Changing a nanobody against a bacterial HEPN domain-containing protein

Target, a HEPN domain-containing protein: MGRHRGRPRQTELRRAVSAAYYAIFHVLAACGANLLVGTTRAHRSQPAWRQTYRSLEHRQAKNQCNIRQVMNRFPADIQAFGEQFVAMQVRRHEADYDPLATFSRSTVQQWIDETEKVIDLFQKTQRLDRCAFAVFVLFKLRR

Starting nanobody, numbered sequentially along the chain: EVQLVESGGGLVQAGGSLRLSCVASGISFRSYHNAWYRQPPGNERDWVATIFAKGYLYADSVKGRFTVSRDNAKNTLYLQMNSLEPEDTATYYCWDQRNQIWGQGTLVTVSS

All structures and outcomes here come from computed predictions, and real binding may differ.

1. We begin with Y32D/T50I/F52I. In the parent, Tyr32 of CDR1 rests on target Ala76 and Gln79. In CDR2, Thr50 hydrogen-bonds to target Glu114, and Phe52 lies against target Glu114, Lys117, Val118 and Leu121. The variant's complex is predicted to be far looser than the parent's, with no reliable placement of the binder. Losing two aromatic rings and a hydrogen-bonding hydroxyl together may remove too much.

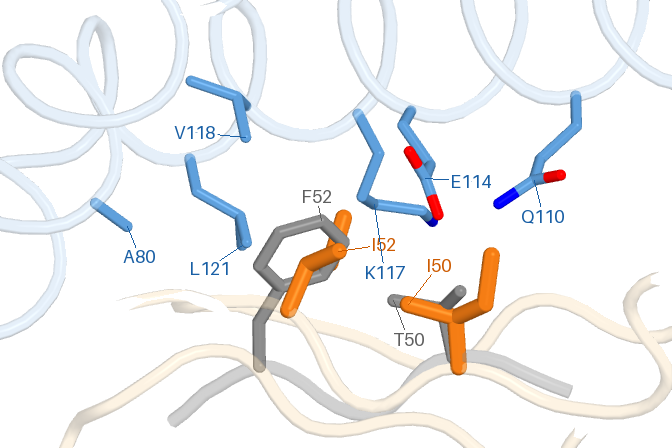
F52I and T50I overlaid on the parent's pose near target Glu114, Val118 and Leu121, with old side chains gray, new ones orange and target residues blue. Only one of the repeated predictions is pictured each time, with dashes for its possible hydrogen bonds; the text goes by what most predictions agree on, which may be fewer bonds.

2. Next comes A53L/K54L/Y56Q, all in CDR2. Ala53 brushes target Ala76 and Asp77, Lys54 grazes target Asp77 and Leu121, and Tyr56 just reaches target Lys117. With these changes, the parent is expected to remain much the better binder. The variant finds no convincing position. Such light contacts hardly explain this, though two leucines may fit poorly beside the charged target Asp77.

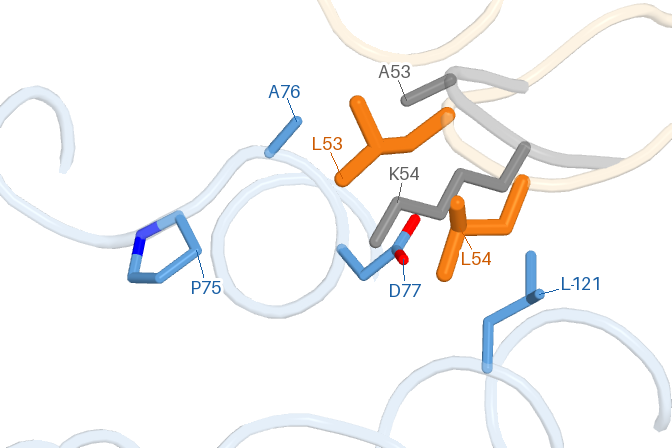
K54L and A53L overlaid on the parent's pose, beside target Ala76, Asp77 and Leu121.

3. Y32M/Y56K/L57F replaces both of those tyrosines along with Leu57, a CDR2 residue lying across target Asp113, Glu114 and Lys117. Against the parent, the prediction is far worse. The binder shifts: Met32 meets target Glu83, Lys56 has no lasting partner, and Phe57 keeps only target Lys117. Binder His33, Asp46 and Thr50 gain contacts, but Phe52 leaves target Lys117, and Arg98 loses its backbone hydrogen bond to target Arg68. The new contacts apparently cannot make up for the old.

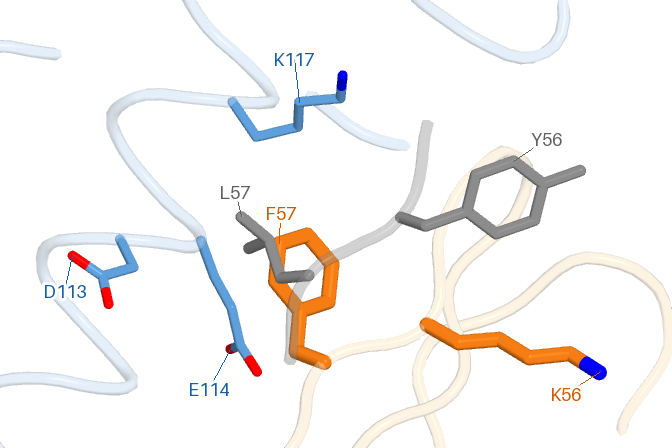
L57F and Y56K beside target Asp113, Glu114 and Lys117.

4. F52W/Y56R/L57I alters three CDR2 residues that all touch target Lys117, with Phe52 also covering target Val118 and Leu121. Predicted engagement of the target wanes sharply, and no dependable arrangement emerges. Tryptophan may be too bulky for that patch, and arginine brings positive charge toward a target lysine, but we cannot separate these effects.

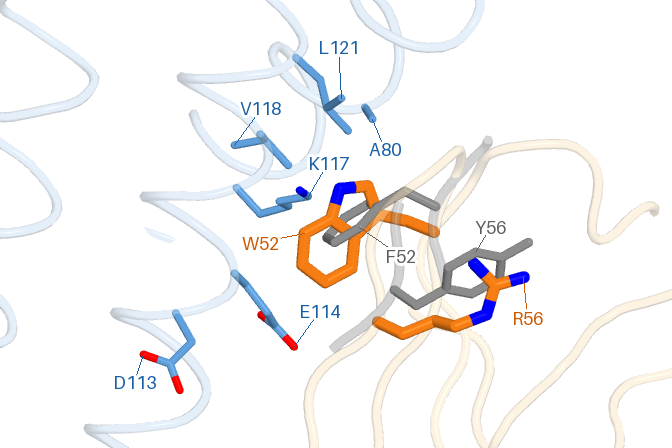
F52W and Y56R with target Lys117, Val118 and Leu121.

5. In Y32H/F52K/Y56L, the binder exchanges the rings that meet target Ala76 and Gln79, cover target Val118 and Leu121, and skim target Lys117. Modelled binding drops steeply, leaving the binder's position uncertain. A plausible contributor is Lys52, which would put a charge against hydrophobic side chains and close to target Lys117.

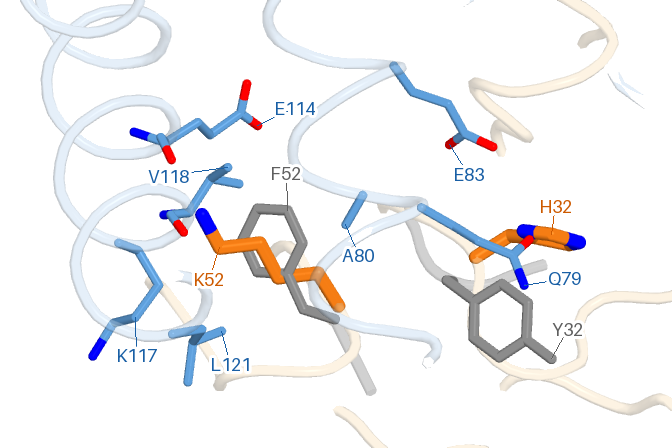
F52K and Y32H overlaid on the parent's pose, with target Gln79, Lys117, Val118 and Leu121.

6. Y32Q/F52Y/R98K changes Tyr32 and Phe52 again and reaches into CDR3. There, Arg98 forms a salt bridge with target Glu83, hydrogen-bonds to target Gln79, and lies against target Arg68 with a backbone hydrogen bond. This complex is likely much looser than the parent's, and the model cannot place it with any certainty. Even conservative changes may matter: tyrosine adds a hydroxyl at a greasy patch, and lysine lacks arginine's broad hydrogen-bonding tip.

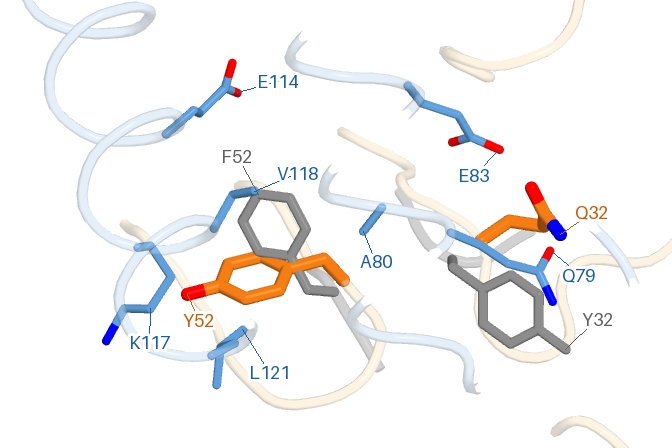
F52Y and Y32Q overlaid on the parent's pose, with target Gln79, Glu83, Val118 and Leu121.

7. Now consider Y32T/Y56F/R98F. It replaces the tyrosines near target Gln79 and Lys117, and the arginine that links target Gln79 and Glu83. The parent is predicted to outperform this variant by a wide margin. No trustworthy complex appears. Phe98 can supply neither the salt bridge nor the side-chain hydrogen bond, which probably contributes.

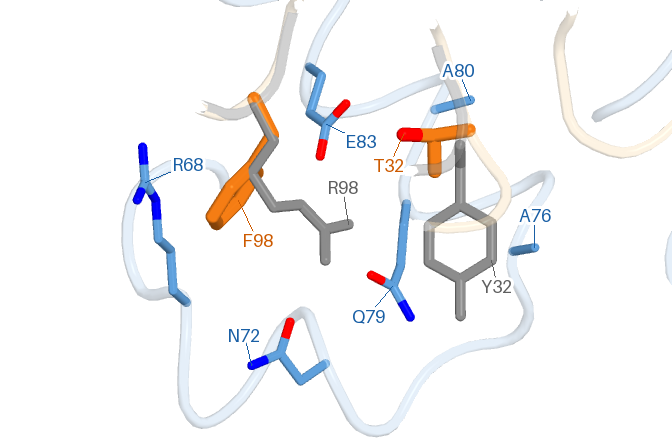
R98F and Y32T overlaid on the parent's pose, with target Arg68, Gln79 and Glu83.

8. Y32S/H33T/F52L shrinks Tyr32, Phe52 and the CDR1 residue His33, which lightly touches target Glu83, Gln84 and Glu114. The computed result is far worse than the parent, with no settled binding position. Leucine stays hydrophobic but may not match the flat ring's fit over target Val118 and Leu121, although the CDR1 changes could also be responsible.

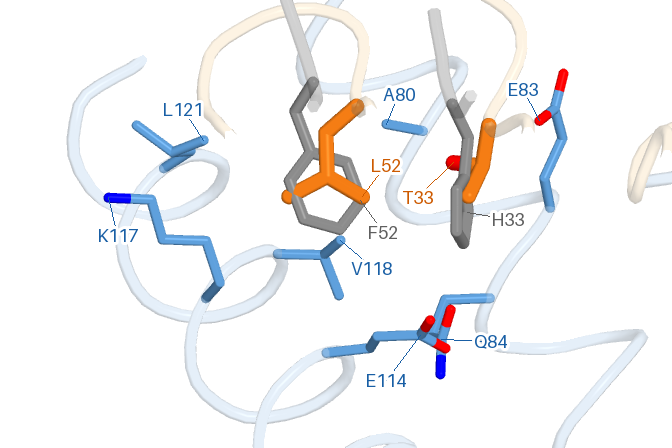
F52L and H33T with target Glu83, Glu114, Val118 and Leu121.

9. H33T/K54S/Q97K changes a lightly engaged residue in each loop. His33 is near target Glu83, Gln84 and Glu114, Lys54 near target Asp77 and Leu121, and Gln97 near target Glu83 and Ala87. Predicted engagement intensifies, and this variant becomes the parent. Ser54 hydrogen-bonds to target Asp77, while Lys97 lies against target Glu83 and hydrogen-bonds to target Gln84. Thr33 only grazes target Ala80 and Glu83, and Thr50 loses some packing against target Glu114. The new polar contacts probably explain the gain, with lysine suiting its acidic neighbour, though no change is tested alone.

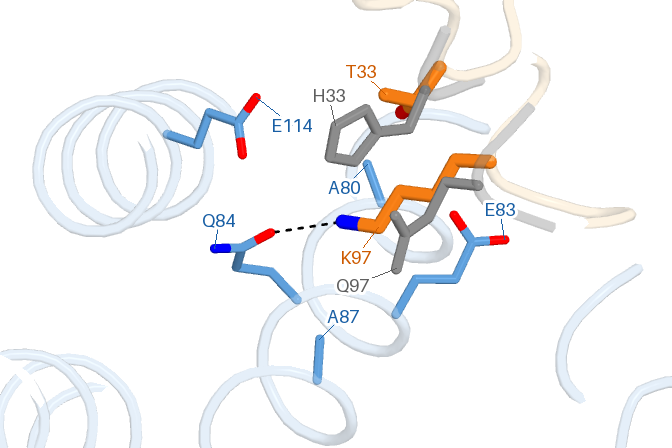
Q97K and H33T with target Ala80, Glu83 and Gln84.

10. On this new parent we try T33D/G55T/Y56L. The old residues make only glancing contacts: Thr33 with target Ala80 and Glu83, Gly55 with target Leu121, and Tyr56 with target Lys117. Expected binding falls heavily, and the binder's placement is unresolved. Asp33 may be repelled by target Glu83, and the CDR2 turn may need glycine's flexibility.

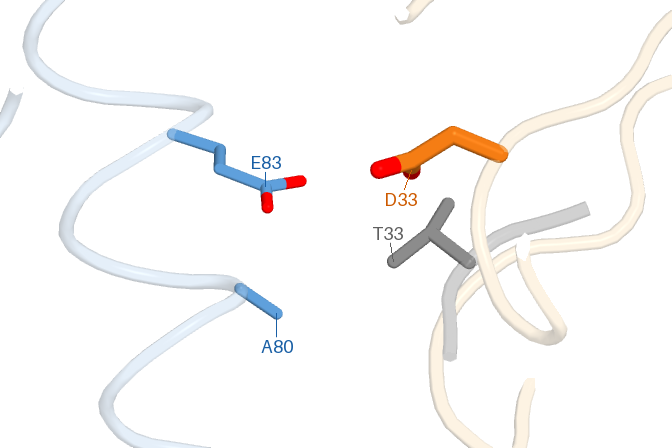
T33D beside target Ala80 and Glu83.

11. S54I/L57E/N99Y replaces the serine bonded to target Asp77, the leucine across target Asp113, Glu114 and Lys117, and a CDR3 asparagine with no regular partner. The complex is likely far looser than the parent's, and no credible arrangement is found. Ile54 has no hydroxyl to offer, and Glu57 would face two target acids, so either could be costly.

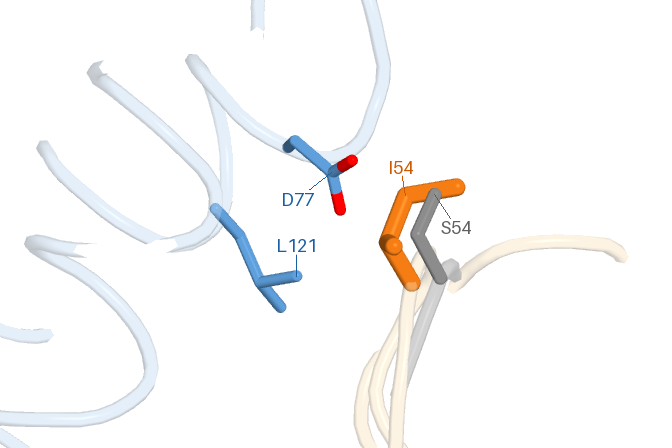
S54I overlaid on the parent's pose, beside target Asp77 and Leu121.

12. Then comes Y32M/T33I/S54D. In this parent, Tyr32 only skims target Gln79, Thr33 brushes target Ala80 and Glu83, and Ser54 bonds to target Asp77. The prediction leaves the parent much the better binder, and the variant has no firm position. Asp54 would replace a hydrogen-bond donor with a negative charge facing another, a likely liability.

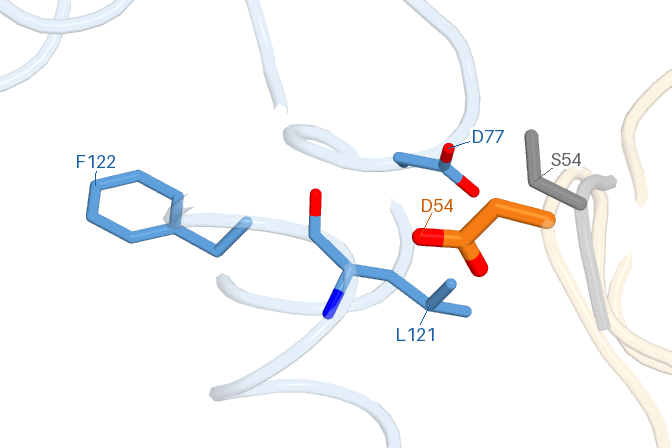
S54D overlaid on the parent's pose, with target Asp77, Leu121 and Phe122.

13. In S31G/Y56E/L57V, Ser31 of CDR1 starts out grazing target Ala76, Tyr56 grazes target Lys117, and Leu57 spans target Asp113, Glu114 and Lys117. The variant is computed to be better and becomes the parent. Gly31 and Glu56 keep those light contacts, while Val57 rests on target Asp113 and Glu114 alone. Thr50 regains its packing on target Glu114, and Ser54 adds a backbone hydrogen bond to target Asp77. The smaller valine may let CDR2 settle closer, and glutamate may suit target Lys117, although no salt bridge appears.

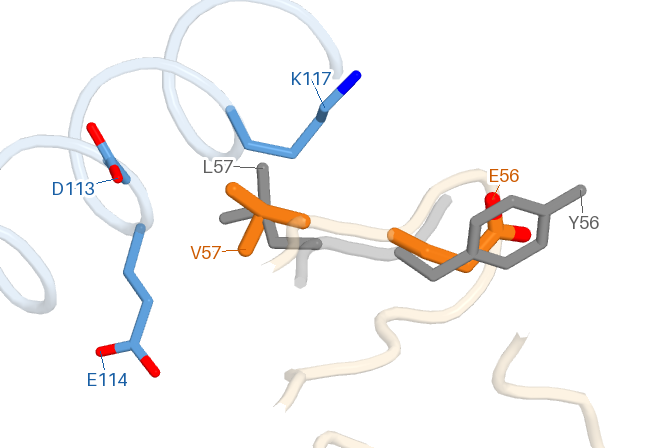
L57V and Y56E beside target Asp113, Glu114 and Lys117.

14. S54Y/G55M/N99T changes Ser54, now bonded to target Asp77 through both side chain and backbone, Gly55 beside target Leu121, and the unengaged Asn99. Modelled engagement weakens greatly, and the binder cannot be placed reliably. Two large side chains probably crowd a turn that sits close to the target helix.

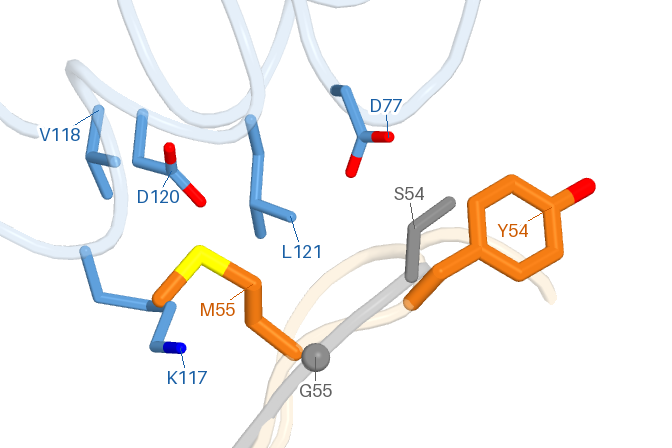
S54Y and G55M overlaid on the parent's pose, with target Asp77, Lys117 and Leu121.

15. Y32N/S54N/R98L alters the tyrosine skimming target Gln79, the serine on target Asp77, and the arginine that binds target Gln79 and Glu83 despite lying near the like-charged target Arg68. Predicted binding drops. Asn32 has no stable contact, and Leu98 merely brushes target Arg68. Asn54 still touches and hydrogen-bonds to target Asp77, but the backbone bond is gone, and Ala53 no longer packs against target Ala76. These lost contacts apparently outweigh any relief from charge repulsion.

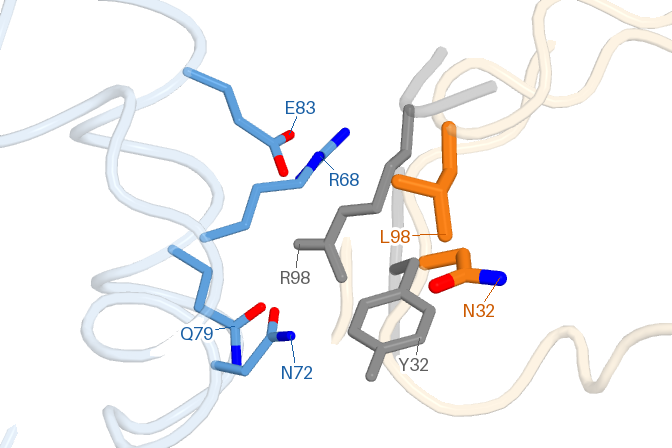
R98L and Y32N with target Arg68, Gln79 and Glu83.

16. Y32L/F52T/G55K replaces Tyr32 near target Gln79, Gly55 near target Leu121, and Phe52, which covers target Ala80, Glu114, Lys117, Val118 and Leu121. The complex is likely far looser than the parent's, with no well-defined position. Threonine is probably too small to cover the patch, and Lys55 may disturb the turn.

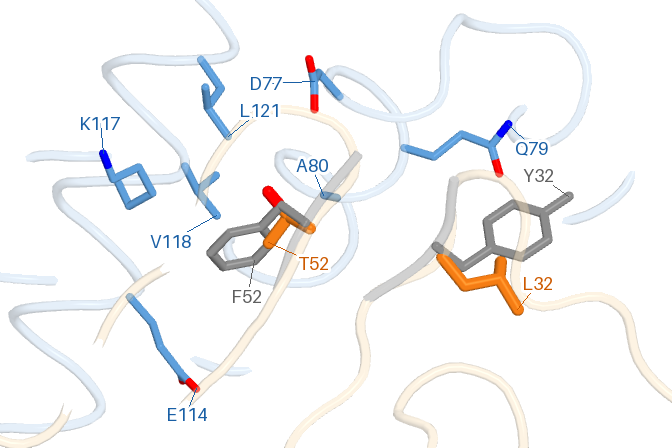
F52T and Y32L overlaid on the parent's pose, with target Gln79, Ala80, Val118 and Leu121.

The best design is therefore variant 13, which carries S31G/H33T/K54S/Y56E/L57V/Q97K and is predicted to bind far better than the start, with a confidently modelled interface.

Its sequence: EVQLVESGGGLVQAGGSLRLSCVASGISFRGYTNAWYRQPPGNERDWVATIFASGEVYADSVKGRFTVSRDNAKNTLYLQMNSLEPEDTATYYCWDKRNQIWGQGTLVTVSS

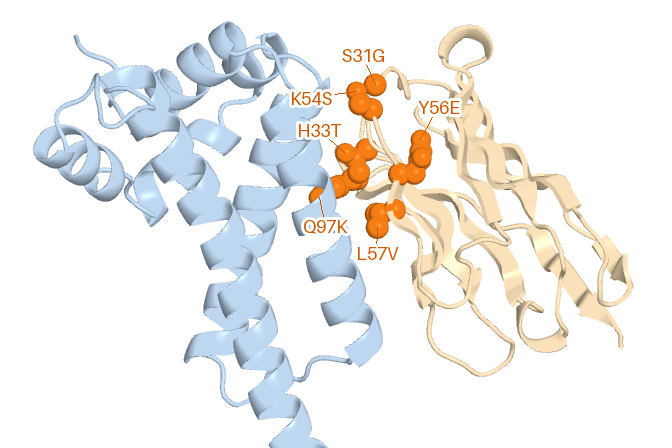
The whole final complex, with the target pale blue, the binder pale orange and side chains that differ from the start as orange spheres.

So what does this helical surface want? The predictions favor phenylalanine at binder position 52, over target Ala80, Val118 and Leu121, and arginine at 98, reaching target Gln79 and Glu83. Around them, they favor a small hydrogen-bond donor at 54 for target Asp77, lysine at 97 for target Glu83 and Gln84, and a compact valine at 57. Binder Thr50 bonds to target Glu114, Ala53 rests on target Ala76, and framework Tyr37 and Trp47 hold target Gln110.

The predictions disfavor bulk at binder positions 53 to 55 and acids at 33, 54 or 57, which face the target's own acids. Every variant replacing binder Tyr32, Phe52 or Arg98 also fares worse. Because changes always come in threes, these preferences remain inferences about combinations.